# A nanobody against a DUF2190 domain-containing protein

The nanobody covered a patch of β-strands and adjoining loops on its target, a DUF2190 domain-containing protein. Valine, leucine and proline side chains shared this surface with polar and charged groups.

Target sequence: MAKNYYQDGNTMDWHNGTTKAVLSGQPVIVGAIIGIAQHDVAVDSDGELMMTGVFVLPKVAGETWQRGARLWLTKDGKLTSSQKDGTDDNALAGTAWITTNPNDPEGRVRLGF

Starting nanobody (VHH): QVQLQESGGGLVQAGGSLRLSCAASGNIDNIAAMGWYRQAPGKERELVAGIFFYGVEIYADSVKGRFTISRDNAKNTVYLQMNSLKPEDTAVYYCAVHRYRRGSFADFESYWGQGTQVTVSS

Predicted structure:
């Protein structure tokens, strides 16, 4: 094992410093990326975020993407192909796992890549 | 199985308001989202609004700012408040429930109501 190995990187420890409980399966913005809550995490409690895998998340209505498109998550929790929301950067989500249509309420994203 | 009970449609003059409701019952575990679609004569069904289980709301551009979706989690009921209605909003409105498909990460199982007519007169 390389001497600088730390961990596999499939999960990230996370403290819920927000004002609401986070539910299992809910996306969480951490810095410039996202993870998915593995379990429910109460306010002021610790939990783990899944940092890899393919997830079903809400999509910005009217957008279409081809499989493989780079995706971000808006501040209000929706997948988008737009890196920016006005002057702010959206958090990096990953890549589109399937092609979507304008009327699809959801997208599929592989986290990270 | 998911059973859907819709109500609240009708005839209203332009500029008016209506509130739709849809109660879900039966096998309601693993609901990912609930929402409303509409279909006008000769057109394809289109998304109007949706709400995910952790509260994220989605709106079609054509209704943004005029329609509001909300959910009563205790009753598994979704509401669509429709304000500033236009003749172009005339359609059959369908409630939908989207459950995560067991054994698949790629698709929802979707269940649909019977539809309720909304007619907006000028």
């Amino acid at each position: 094992m390389a001497k600088n190995y730390y961990q596999d990187g499939n999960t990230m420890d996370w403290h819920n410093g927000t004002t609401k409980a986070v539910l299992s399966g809910q996306p969480v913005i951490v810095g410039a990326i996202i993870g998915i809550a593995q379990h429910d995490v109460a306010v002021d409690s610790d939990g783990e975020l899944m940092m890899t895998g393919v997830f079903v998340l809400p999509k910005v209505a009217g957008e279409t993407w081809q499989r493989g498109a780079r995706l971000w998550l808006t501040k209000d929790g929706k997948l988008t192909s737009s890196q920016k929301d006005g002057t702010d950067d959206n958090a990096l989500a990953g890549t589109a796992w399937i092609t979507t249509n304008p009327n699809d309420p959801e997208g599929r994203v592989r986290l990270g890549f | 199985q998911v059973q859907l009970q819709e109500s609240g449609g009708g005839l209203v003059q332009a500029g008016g308001s209506l509130r739709l409701s849809c109660a879900a019952s039966g096998n309601i575990d693993n609901i990912a989202a609930m929402g409303w679609y509409r279909q006008a004569p000769g057109k394809e069904r289109e998304l109007v609004a949706g709400i995910f289980f952790y509260g994220v709301e989605i709106y079609a551009d054509s209704v943004k700012g005029r329609f509001t979706i909300s959910r009563d989690n205790a009753k598994n009921t979704v509401y669509l408040q429709m304000n500033s209605l236009k003749p172009e909003d005339t359609a059959v409105y369908y409630c939908a429930v989207h459950r995560y498909r067991r054994g698949s990460f790629a698709d929802f199982e979707s269940y649909w109501g019977q539809g309720t007519q909304v007619t907006v007169s000028s």

None of these binders was made or assayed, so all structures and effects on binding are predictions. Numbering is sequential along each chain and follows no antibody scheme.

At the start, CDR2 lay across target residues that included L23, P27, P58 and K78, while CDR3 reached the target's V56, E106 and R108. Each step applied script-chosen replacements to the baseline, meaning the best design up to that point.

## CDR3 beside target R108

The first step, D107E, lengthened a CDR3 aspartate that formed a salt bridge with target R108. The modelled interaction got weaker, and the starting design remained the baseline. Glutamate only grazed target V56 and R108, suggesting that the extra methylene kept the same charge from pairing well.

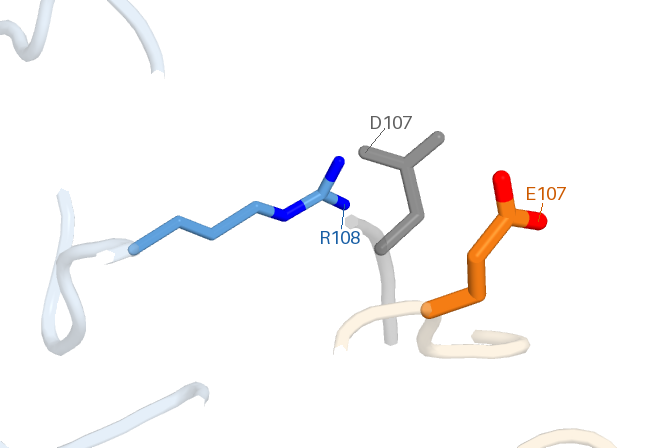
D107E beside target R108, with the old side chain gray, the new one orange and the target blue. The close-ups each come from a single predicted structure, whose polar contacts are dashed; the discussion ignores those that don't recur across predictions.

## CDR2 between target L23 and P105

I58V trimmed a CDR2 isoleucine that rested against target P58 and P105. Predicted binding was about the same, and the replacement was not kept. Valine merely brushed those prolines and target K59, A61 and K78, so the closer packing of isoleucine seemed to add little.

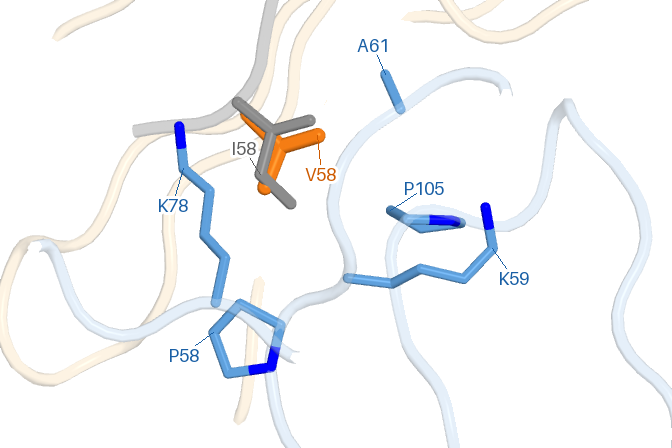
I58V among target P58, K59, A61, K78 and P105.

F53T/Y100M removed two aromatic rings from the binder: F53 in CDR2 had leaned on target L23 and G25, and Y100 in CDR3 had skimmed target V56. The pair was predicted to diminish binding greatly and was dropped. The nanobody could no longer be placed reliably, leaving no contacts to interpret and no way to divide the blame.

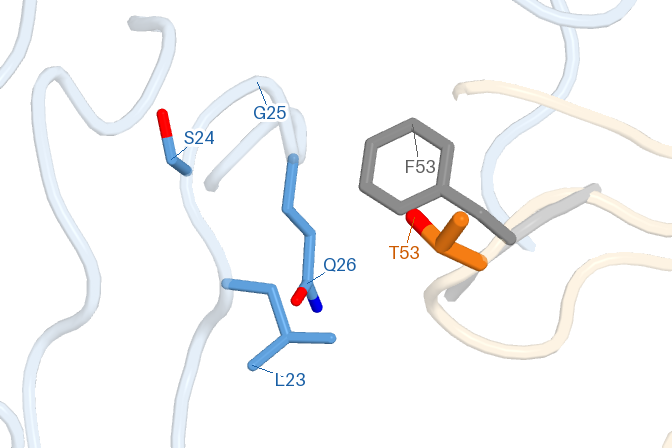
F53T near target L23, S24, G25 and Q26.

F52A/I58F shrank one CDR2 side chain and enlarged another. F52 had contacted target L57, P58 and E106, and I58 had met target P58 and P105. This variant was a far poorer predicted binder and was also discarded. Its binding orientation was uncertain. A cavity at binder position 52 or crowding at 58 could have been responsible, but the step did not separate them.

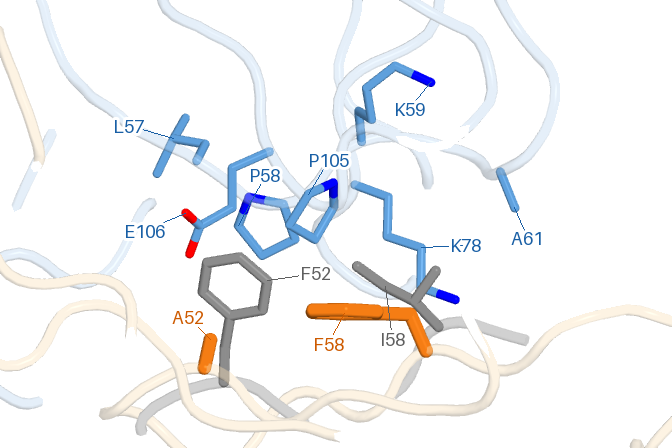
F52A/I58F with target L57, P58, K78, P105 and E106.

F53H put an imidazole in place of the phenyl ring lying against target L23 and G25. It outperformed the starting design in silico and became the baseline. Histidine stayed against target L23 and hydrogen-bonded to the backbone of target S24. Elsewhere, binder F105 gained contact with target S24 and M50, while framework L47 lost its packing and backbone hydrogen bond with target N103. A flat ring carrying polar nitrogens probably suited a site where a leucine sits beside exposed backbone.

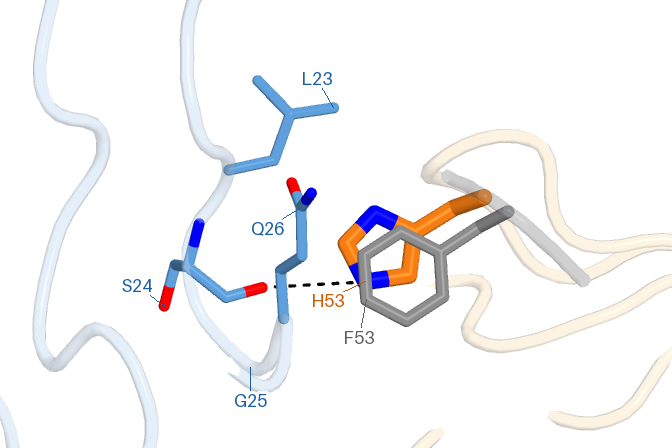
F53H alongside target L23, S24, G25 and Q26.

## CDR3 over target V54

A106Y introduced a large ring at a CDR3 alanine that touched target V54 and made a backbone hydrogen bond to target R108. The result was a poorer predicted binder than the F53H baseline, so alanine stayed. Tyrosine preserved both interactions and also reached target F55, which left the decline unexplained by contacts alone.

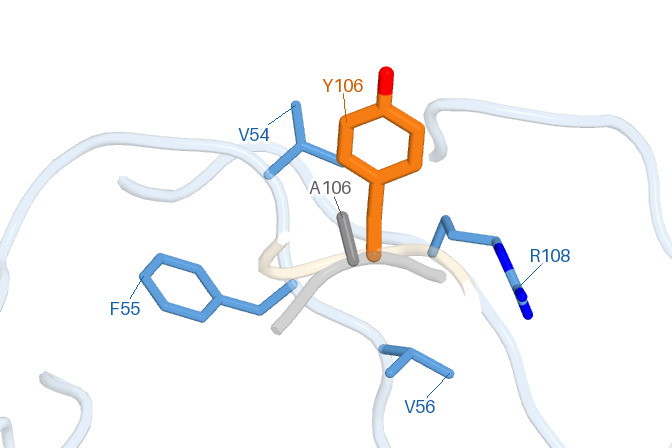
A106Y with target V54, F55, V56 and R108.

A106I placed a β-branched side chain at the same alanine, next to target V54 and R108. It too underperformed in silico and was set aside. The local interactions survived, but binder I58 came away from target P58, and binder F108 from target E106. Accommodating the bulk may have shifted other parts of the interface.

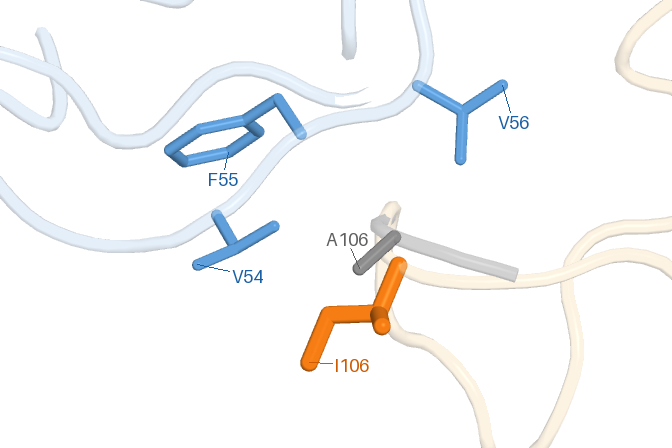
A106I against target V54, F55 and V56.

## CDR2 along target G25 to P27

Y54K exchanged a CDR2 tyrosine, spread across target L23, G25, Q26 and P27, for lysine. The modelled interaction became much weaker, and Y54 was retained. No dependable arrangement of the complex emerged. A flexible, charged chain was presumably a poor substitute for a broad ring on this uncharged stretch.

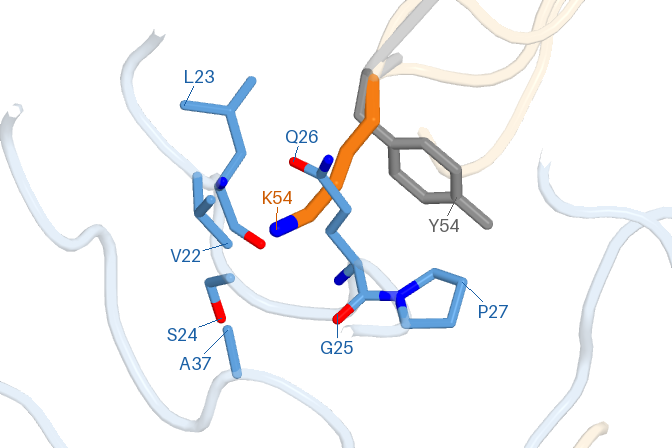
Y54K laid onto the earlier design's pose, near target L23, G25, Q26 and P27.

## The loops around the target's V54 to P58 strand

Y100F/A106S took a hydroxyl from one CDR3 residue and added one to another. In the baseline, Y100 rested on target V56, and A106 engaged target V54 and R108. The combination was predicted to diminish binding and was not adopted. Serine kept alanine's interactions, but F100 had no lasting contact with the target. Binder I58 also lost target P58, and binder F105 lost target S24. The tyrosine hydroxyl may have helped position its ring, although serine could equally have caused the decline.

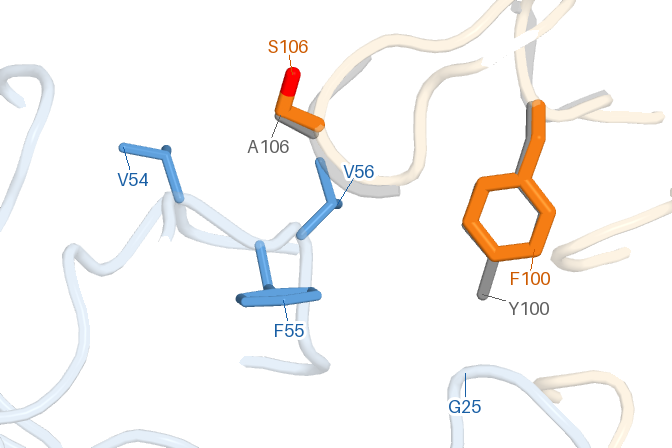
Y100F/A106S with target G25, V54, F55 and V56.

V56T/F105Y made two binder side chains more polar. The binder's V56, in CDR2, sat against target P58 and K78. Its F105, in CDR3, contacted target S24, G25, M50 and F55 and shared a backbone-to-backbone hydrogen bond with the target's V56. The modelled interaction weakened, leaving the baseline in place. Threonine kept valine's partners, and tyrosine kept all of phenylalanine's except target S24. The cost of partly burying a hydroxyl at either site was a plausible reason.

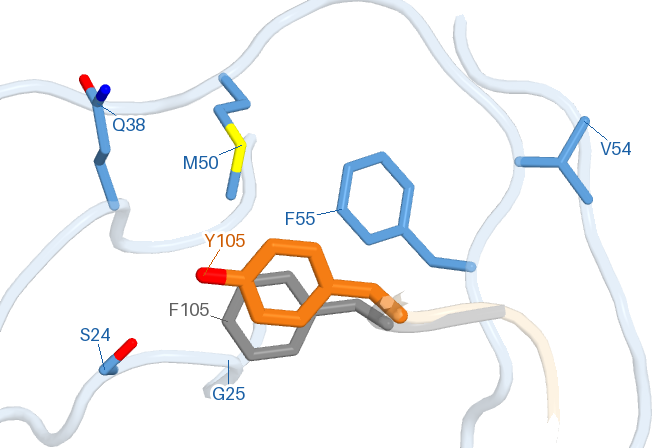
F105Y among target S24, G25, Q38, M50, V54 and F55.

F105Y/A106S added hydroxyls to neighboring CDR3 residues, the phenylalanine by target M50 and F55 and the alanine by target V54 and R108. This pair underperformed the baseline in silico and was dropped. Y105 now hydrogen-bonded to target S24, and the other contacts at both positions persisted. The new bond may not have repaid the cost of stripping water from the added polar groups, though neither replacement was examined alone.

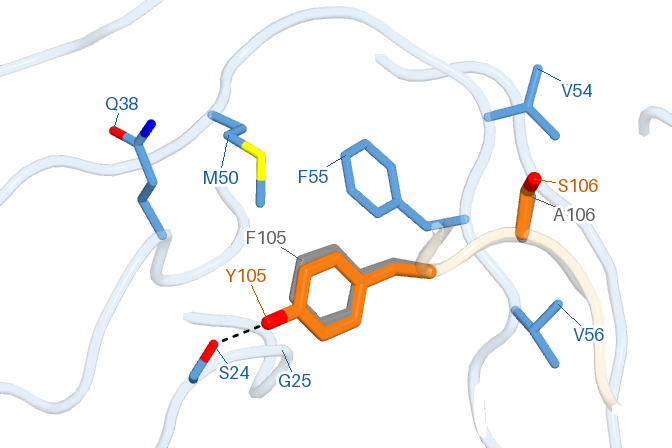
F105Y/A106S near target S24, G25, M50, V54, F55 and V56.

A106L gave a longer aliphatic side chain to the alanine that met target V54 and R108. It was a far poorer predicted binder, and the F53H baseline stood. Leucine maintained the local packing and backbone hydrogen bond, yet binder Y100 parted from target V56 and binder F105 from target S24. Extra bulk probably disturbed the seating of CDR3. Shape seemed to matter as well as size, since the larger tyrosine had done less harm.

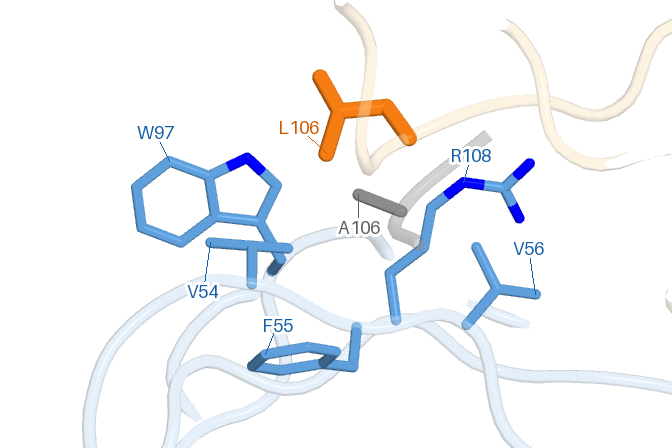
A106L with target V54, F55, V56, W97 and R108.

## The surface from target V56 to E106

F52W/F108L enlarged the CDR2 ring that touched target L57 and P58, and removed the CDR3 ring that touched target V56 and E106. Together they were predicted to boost binding, and both joined F53H in the baseline. Tryptophan spanned target V56, L57, P58 and E106, while leucine held only target V56. The broader indole may have covered this largely nonpolar strand more fully, but the gain could not be assigned to either replacement. The salt bridge from binder D107 to target R108 disappeared, so it was evidently dispensable in this setting.

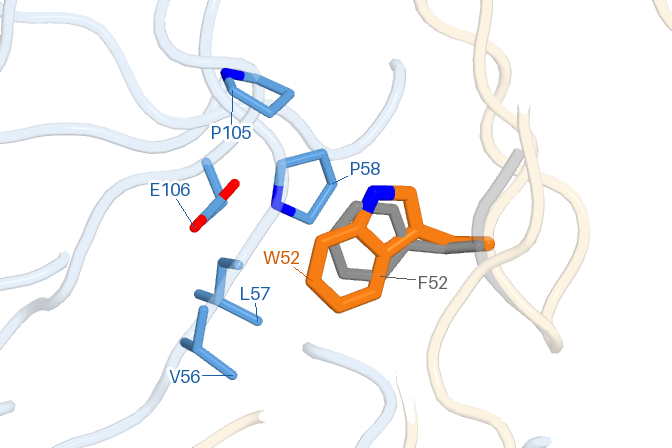
F52W over target V56, L57, P58, P105 and E106.

I58V was tried again on this baseline, where the isoleucine lay against target K78 and P105. The modelled interaction was essentially unchanged, and isoleucine was left in place. Valine retained only target K78, again suggesting that the missing methyl group mattered little.

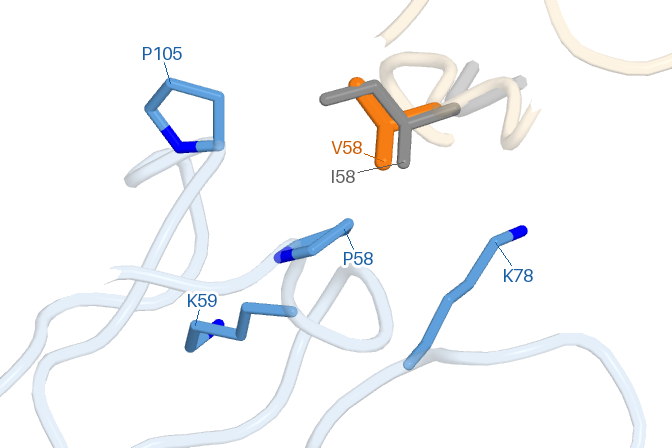
I58V beside target P58, K59, K78 and P105.

## CDR1 facing target P105 and E106

A33Y extended a CDR1 alanine that had made no consistent contact with the target. The modelled interaction got stronger, and Y33 was carried forward. Its ring settled against target P105 and E106, and it formed a hydrogen bond to that glutamate. The longer side chain apparently bridged a gap that alanine could not, offering an aromatic face to the proline and a donor to the acidic residue.

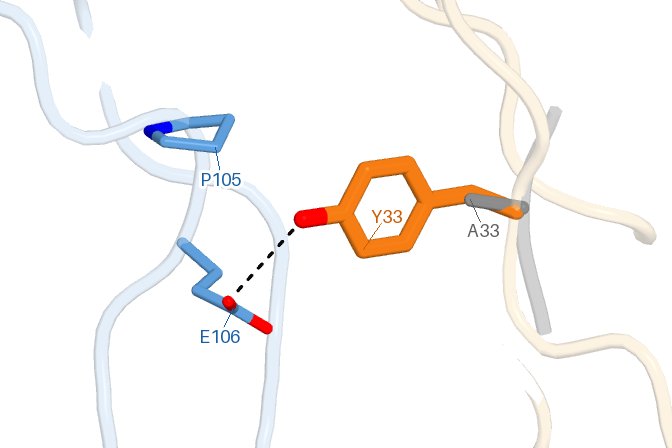
A33Y next to target P105 and E106.

Y33H substituted a smaller polar ring for that tyrosine, with its packing at target P105 and E106 and its hydrogen bond. The two performed about equally in silico, so the baseline kept Y33. Histidine gave up the packing against target E106 but still hydrogen-bonded to it and still touched target P105. Those shared features probably supplied most of the benefit at this position.

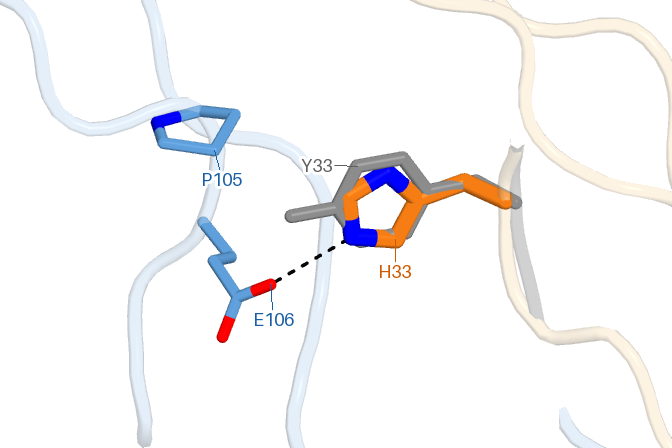
Y33H with target P105 and E106.

## CDR3 against target V56

Y100S replaced the CDR3 tyrosine resting on target V56 with a small polar residue. It was predicted to diminish binding sharply and was rejected. Serine found no stable partner on the target. Binder W52 also lost target V56, and binder Y33 lost both its packing and its hydrogen bond with target E106. New contacts, binder L47 against target N103 and a hydrogen bond from binder H98 to target E106, did not compensate. Y100 therefore appeared to support the arrangement of other interface residues, beyond its own modest contact.

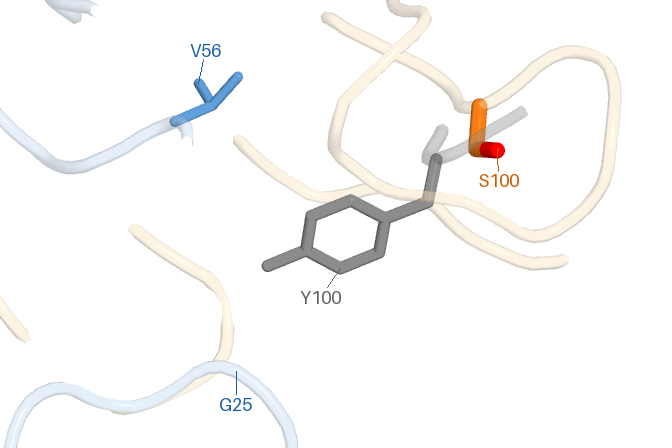
Y100S near target G25 and V56.

## The whole interface

The best design overall was A33Y/F52W/F53H/F108L. It was a far better predicted binder than the starting nanobody, and its interface was modelled with confidence.

Final nanobody: QVQLQESGGGLVQAGGSLRLSCAASGNIDNIAYMGWYRQAPGKERELVAGIWHYGVEIYADSVKGRFTISRDNAKNTVYLQMNSLKPEDTAVYYCAVHRYRRGSFADLESYWGQGTQVTVSS

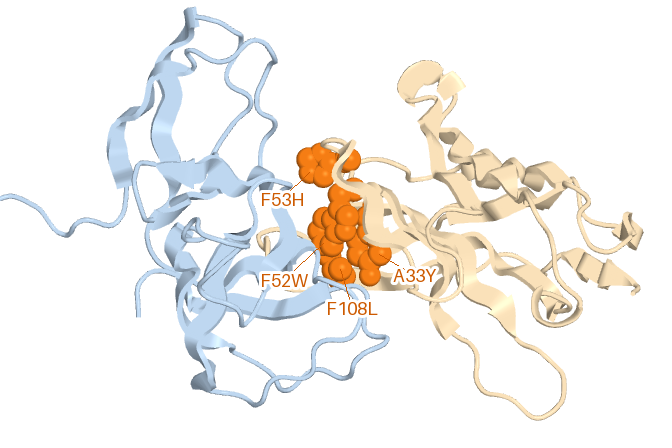
The final complex, with the target pale blue, the binder pale orange and the side chains that differ from the start as orange spheres.

The predictions favored aromatic coverage of the target's nonpolar surface, with polar rings where a hydrogen bond could supplement the packing in CDR1 and CDR2. In CDR2, that meant H53 at target L23 and S24, Y54 over target Q26 and P27, and W52 across target V56 to P58, the last assessed only together with binder L108. In CDR1, either tyrosine or histidine at position 33 suited target P105 and E106. Binder position 58 accepted isoleucine or valine.

In CDR3, the predictions favored keeping Y100 on target V56, F105 against target M50 and F55, and the small A106 by target V54, along with the loop's backbone hydrogen bonds to target V56 and R108. They argued against bulky residues at binder position 106, lysine at 54 and serine at 100. Variants that removed the ring at binder 52 or 53, or added hydroxyls at binder 56, 105 or 106, were also poorer predicted binders, though that evidence came only from paired replacements.